# Tuning a nanobody against a cytidine deaminase

Target, a cytidine deaminase from the PVC group (possibly one domain of it): MSLERWIELAWEVREHAYAPYSQFRVGAVLVGSQGQCFQGCNVENLSFGLTNCAERVALGSAVAAGVREICQVVVVADTEIPISPCGACRQVLAEFGNPEVWLVNRHRSEVFRLEDLLPRAREGILDRRGD

Starting nanobody, numbered sequentially rather than by an antibody scheme: QVQLQESGGGLVQPGGSLRLSCAASGSTSGISSMGWYRQDPGKGRELVALILKSGFEAYAGSVKGRFTISRDNAKNTVYLEMSSLKPEDTAVYYCNAEVRRGRDDYEDFWGQGTQVTVSS

Folding the sequences together gives this model.
Amino acid sequence: MSLERWIELAWEVREHAYAPYSQFRVGAVLVGSQGQCFQGCNVENLSFGLTNCAERVALGSAVAAGVREICQVVVVADTEIPISPCGACRQVLAEFGNPEVWLVNRHRSEVFRLEDLLPRAREGILDRRGD
Amino acid sequence: QVQLQESGGGLVQPGGSLRLSCAASGSTSGISSMGWYRQDPGKGRELVALILKSGFEAYAGSVKGRFTISRDNAKNTVYLEMSSLKPEDTAVYYCNAEVRRGRDDYEDFWGQGTQVTVSS
Repeated sequence: MSLERWIELAWEVREHAYAPYSQFRVGAVLVGSQGQCFQGCNVENLSFGLTNCAERVALGSAVAAGVREICQVVVVADTEIPISPCGACRQVLAEFGNPEVWLVNRHRSEVFRLEDLLPRAREGILDRRGD
Repeated sequence: QVQLQESGGGLVQPGGSLRLSCAASGSTSGISSMGWYRQDPGKGRELVALILKSGFEAYAGSVKGRFTISRDNAKNTVYLEMSSLKPEDTAVYYCNAEVRRGRDDYEDFWGQGTQVTVSS
């Protein structure tokens, strides 16, 4: 485990965030099952619903590199309380495993498993068990 | 080689407190972090708390506000102060030390574990 390195990479990529409207910059690192690291930062749009969160940008890079299993997620922001992924990011990440999710600010981190942040995320209208 | 000696586990009532200690010995100069993991039977180890060489602390959300990690560098020892203990905190607690050998080269060392039981 290399939490120190993952945090370093997440802060590094955060400096590239495109957030001219909110000034809220987020960095993320996703780690695959073989230790591969993928960085992402938010790409804000004036129509905020079109914003790409740091986690989803990093996930796009992981999938493009052929990585389908995510074991670790690190999210950094310069906030008083470590922030967590938004609901959309939690749902999207759930397609790729049940990673540990590290919520990081300048002073501390909190860690959760993804299923604790969004339980039963893969149970939906396509789940016909008992039907 | 790093050797870890845990102590301080035991039986406590709900709402009680315990202090775990982990003393590191051997080749300790490369230690980049020390911390505590816990494991229920039939489950994997999960992080409880860790402290980086820089002093940066990380906690599992389930223990935030109840547990505090600290380090005594003179003794190469980390402590876990556990308060407001709940039955859900019952587990074997393992000390971990991570040694950084290069920018992307890390090695983990583990203690033998200490049992914490929270029961009325």

The site has two parts. The target's N-terminus runs from Met1 and Ser2 into a helix bearing Leu3, Glu4, Arg5, Ile7 and Glu8. Nearby, strands and a loop span Trp102 to Phe112. The nanobody's CDR3 faces the helix, while CDR2 touches both parts and pairs its backbone with the target's Ser109 and Val111. Every structure and outcome here is computed, not measured in an assay.

Each round mutates the current lead, initially the starting nanobody. Mutated positions always belong to the binder.

## CDR1 and CDR2 at the helix and strands

Round 1 is Ser32His+Phe56Trp. Ser32 grazes the target's Glu4, while Phe56 rests against its Ile7, Val104, His107, Arg108 and Ser109. The verdict is a large predicted loss, so both are dropped. The model finds no reliable binding pose. Two bigger side chains may crowd the interface, but neither can be blamed individually.

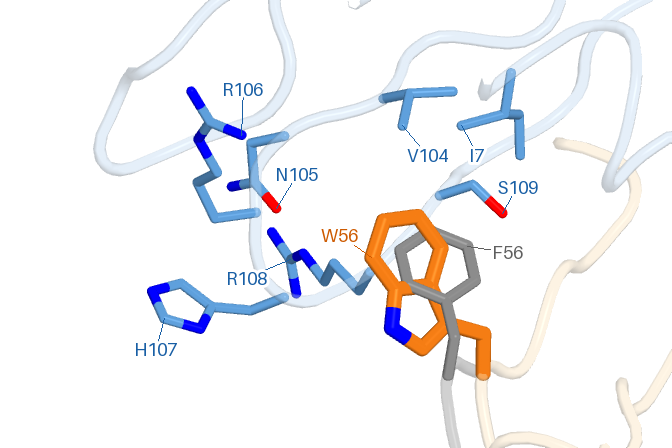
Phe56Trp near the target's Ile7 and Val104 to Ser109, with the old side chain gray, the new one orange and target residues blue. Dashes in these pictures mark polar contacts in a single prediction; only those that persist from model to model count as bonds in the text.

Round 2 tries Ser32Arg at that same glancing contact with Glu4. The variant is predicted to associate less readily than the current lead and is discarded. Arginine beside glutamate looks attractive on paper, but the pose is too uncertain to explain the result.

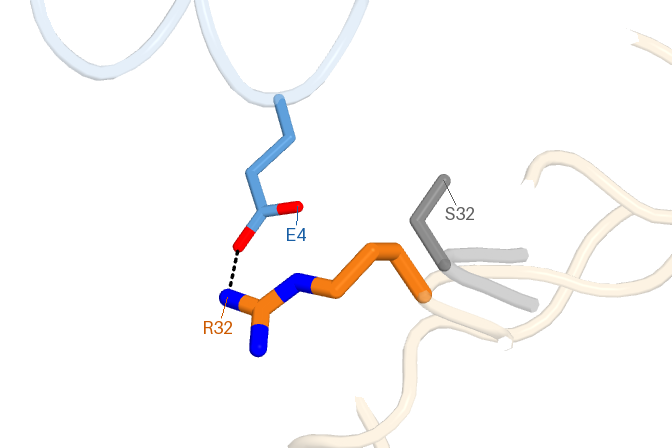
Ser32Arg beside the target's Glu4.

Round 3 is Leu52Ile, where the leucine leans on the target's Glu4. This variant is expected to perform worse, so leucine stays. Again no dependable pose emerges. Isoleucine branches closer to the backbone, which might suit this spot poorly.

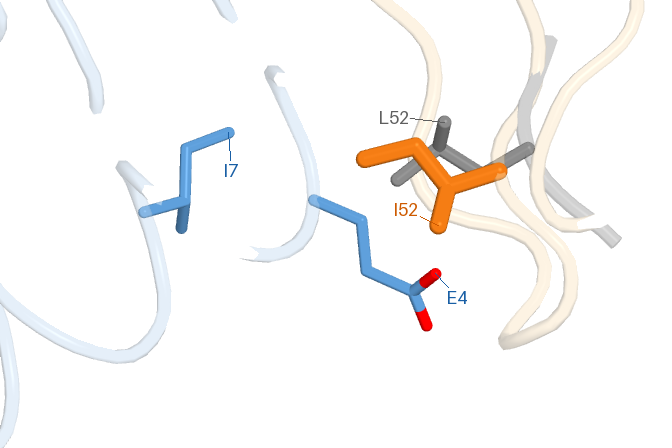
Leu52Ile with the target's Glu4 and Ile7.

Round 4 is Leu50Met+Ala58Ser. Leu50 touches the target's Leu3, and Ala58 its Ser109. The verdict is a large predicted gain, making this the current lead. Both new residues keep the same partners, so the contacts don't explain the improvement. Flexible methionine may fit Leu3 better, and serine puts a hydroxyl near another hydroxyl, but the credit belongs to the pair.

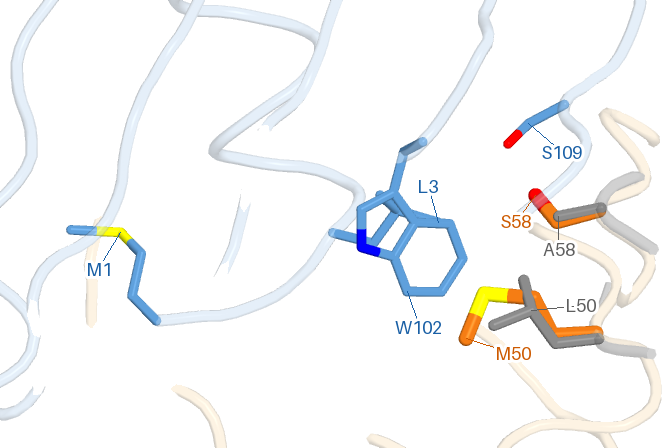
Leu50Met+Ala58Ser with the target's Met1, Leu3, Trp102 and Ser109.

## Around the target's N-terminus

Round 5 is Tyr106Leu. In the current lead, the tyrosine lies against the target's Ser2 and Arg5 and hydrogen-bonds to Glu4. The variant is predicted to associate less readily and is set aside. Leucine reaches only Met1, and the binder's Arg100 loses its salt bridge to Glu8. Tyrosine's ring and hydroxyl probably help seat CDR3 on the helix.

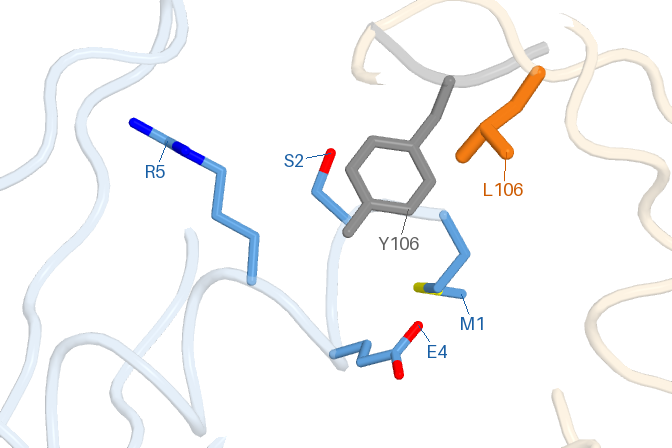
Tyr106Leu with the target's Met1, Ser2, Glu4 and Arg5.

Round 6, Leu52Arg, replaces the leucine resting on Glu4. It is predicted to perform worse than the current lead and is not kept. Arginine touches Glu4 without forming a salt bridge, and two existing bridges disappear: binder Arg100 to target Glu8, and binder Asp104 to target Arg5. The extra charge may unsettle that network.

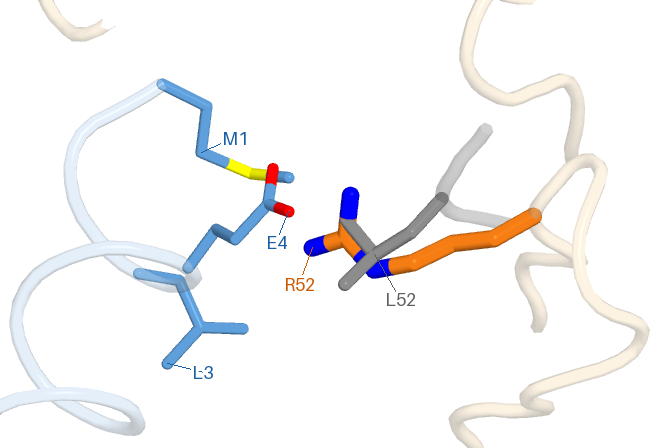
Leu52Arg with the target's Met1, Leu3 and Glu4.

Round 7 is Ser32Arg+Tyr106Trp, changing the serine that skims Glu4 and the tyrosine that contacts Ser2, Glu4 and Arg5. The verdict is a large predicted loss, and the lead stands. Arg32 does form a salt bridge with Glu4, but the binder's Arg100 loses its bridges to both Glu4 and Glu8, and Trp106 merely brushes Met1 and Ser2. The arginines may compete for Glu4, though the tryptophan could also be displacing CDR3.

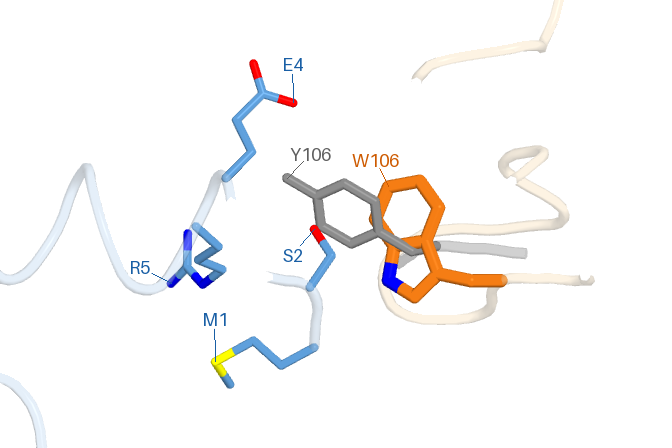
Tyr106Trp with the target's Met1, Ser2, Glu4 and Arg5.

Round 8 is Glu98Asn, at a CDR3 residue only lightly touching the target's Ser2. The variant is expected to associate less readily, so Glu98 remains. Asparagine nevertheless sits against Met1 and hydrogen-bonds to its backbone, so the contacts don't account for the loss. Perhaps the negative charge is useful near the target's amino terminus.

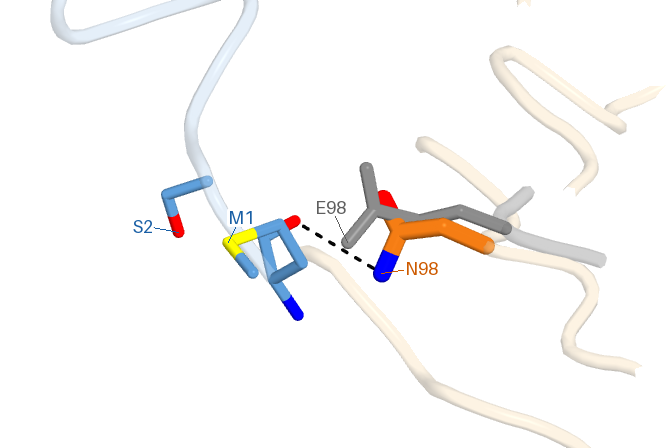
Glu98Asn with the target's Met1 and Ser2.

## CDR2 against the helix and loop

Round 9 is Leu52Tyr, again at the leucine on Glu4. The variant is predicted to perform worse and is dropped. Tyrosine touches the same glutamate and finds no further partner, so its rigid ring seems to add bulk without benefit.

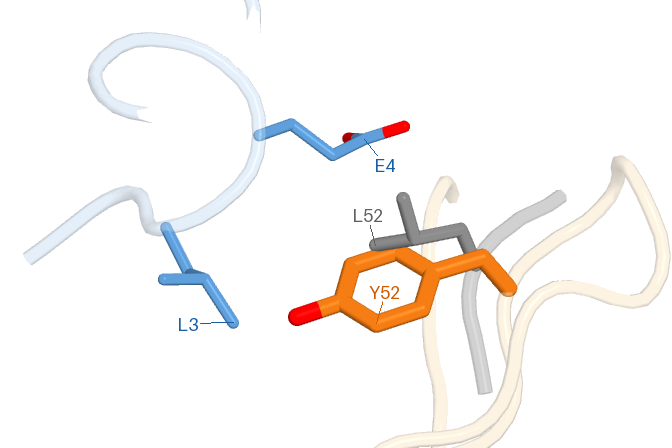
Leu52Tyr with the target's Leu3 and Glu4.

Round 10 tries Leu52Met at that Glu4 contact. The verdict is a predicted gain, and this becomes the current lead. Methionine keeps Glu4 and also reaches the target's Leu3, while the binder's Tyr106 picks up a hydrogen bond to the backbone of Arg5. Unlike leucine, isoleucine, arginine or tyrosine, methionine is at once slender, flexible and nonpolar, which plausibly lets it settle against Leu3.

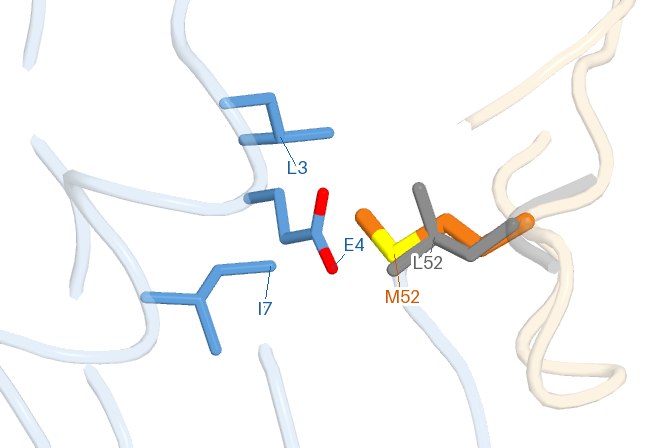
Leu52Met with the target's Leu3, Glu4 and Ile7.

Round 11 is Phe56Asn. The phenylalanine now contacts the target's Ile7, Val104 and Arg106 through Ser109. The variant is predicted to associate less readily, so the lead is unchanged. Asparagine touches His107 and hydrogen-bonds to the backbone of Arg106, and the binder's Glu57 gains a backbone bond to His107. Those bonds apparently cannot repay the lost ring packing, including that on Ile7.

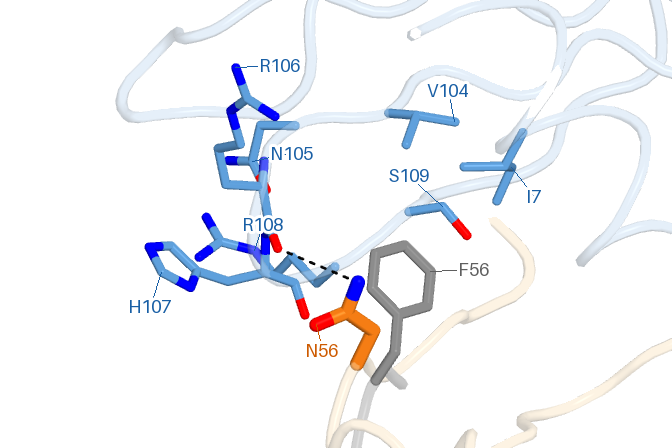
Phe56Asn with the target's Ile7 and Val104 to Ser109.

## Both loops across the site

Round 12 is Arg100Tyr. This arginine forms salt bridges with the target's Glu4 and Glu8, despite lying near the like-charged Arg5. The variant is predicted to perform far worse and is discarded. Tyrosine makes no lasting target contact, and the binder's Arg103 and Tyr106 lose interactions with Arg5. The double salt bridge likely anchors the whole loop.

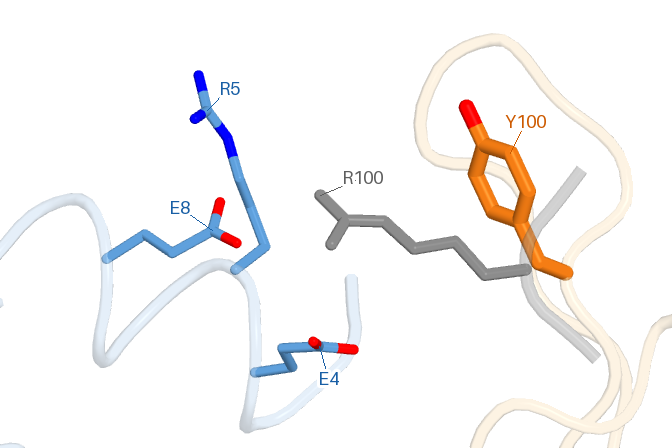
Arg100Tyr with the target's Glu4, Arg5 and Glu8.

Round 13 is Met52Leu+Lys53Arg. Met52 touches Leu3 and Glu4, while Lys53 has no stable target partner. The verdict is a predicted loss, so neither is kept. Leucine gives up Leu3, and Arg53 finds no partner either. Given round 10, undoing the methionine is the likelier cause.

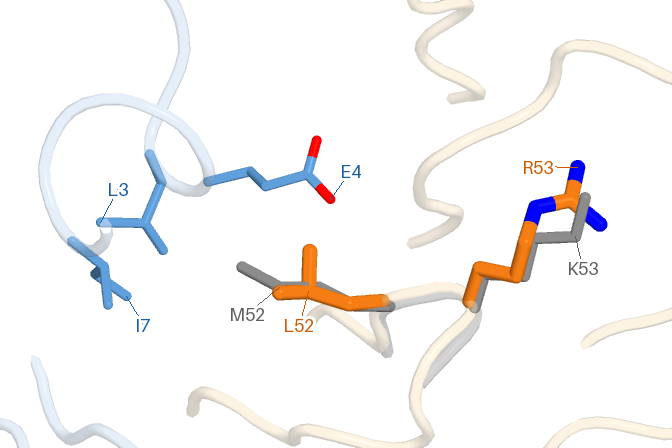
Met52Leu+Lys53Arg with the target's Leu3, Glu4 and Ile7.

Round 14 is Tyr106His. Here the tyrosine lies on Ser2 and Arg5 and bonds to the latter's backbone. The variant is expected to associate less readily, and tyrosine stays. Like leucine, histidine ends up on Met1 alone. All three replacements lose the hold on the helix, suggesting that tyrosine's reach and hydroxyl matter more than simply having a ring.

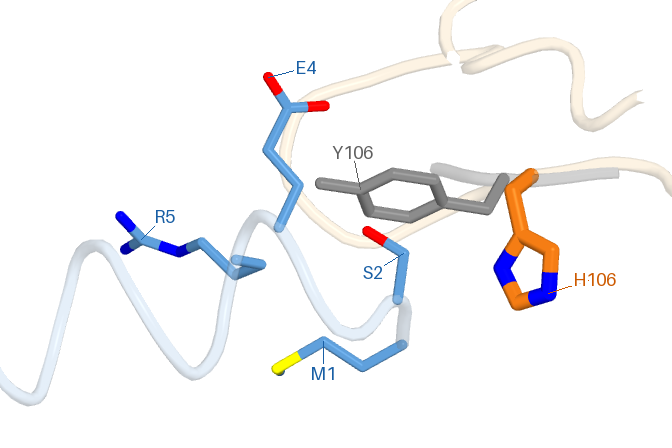
Tyr106His with the target's Met1, Ser2, Glu4 and Arg5.

Round 15 is Phe56His, at the ring lying between the target's Ile7 and its Val104 to Ser109 stretch. The variant is predicted to perform better and becomes the current lead. Histidine loses Val104 and Arg106 but holds Ile7, His107 and Arg108, and hydrogen-bonds to Ser109. The binder's Glu57 gains a backbone bond to His107, as it did with asparagine, and Glu98 bonds to Ser2. A compact polar ring seems to supply both the packing asparagine lacks and the hydrogen bond phenylalanine cannot make.

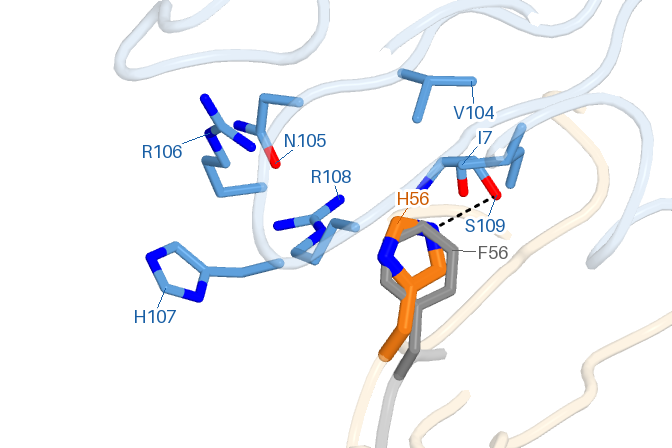
Phe56His with the target's Ile7 and Val104 to Ser109.

## The whole interface

The best design carries Leu50Met+Leu52Met+Phe56His+Ala58Ser. It has a confidently modelled interface and is predicted to bind far better than the start.

Final sequence: QVQLQESGGGLVQPGGSLRLSCAASGSTSGISSMGWYRQDPGKGRELVAMIMKSGHESYAGSVKGRFTISRDNAKNTVYLEMSSLKPEDTAVYYCNAEVRRGRDDYEDFWGQGTQVTVSS

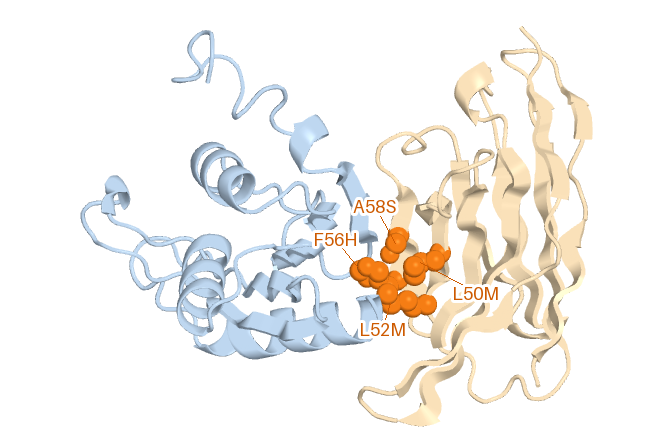
The final complex, with the target pale blue, the binder pale orange and the mutated side chains as orange spheres.

On the target's helix, the predictions favor arginine at binder position 100 to bridge Glu4 and Glu8, tyrosine at 106 along Ser2, Glu4 and Arg5, and glutamate over asparagine at 98. Near Leu3 they favor flexible, nonpolar methionine at 52, plus methionine at 50, which was tested only together with serine at 58. Position 56 does best with a small ring that can both pack on Ile7 and hydrogen-bond to Ser109.

The binder's backbone pairing through Glu57, Tyr59 and Gly61, and its salt bridges from Lys64 to Glu110 and Asp104 to Arg5, appear in both the starting and final models, though none of those residues was mutated. The predictions argue against extra arginines near Glu4, branched or aromatic residues at 52, and giving up the ring at 56 for a small polar group.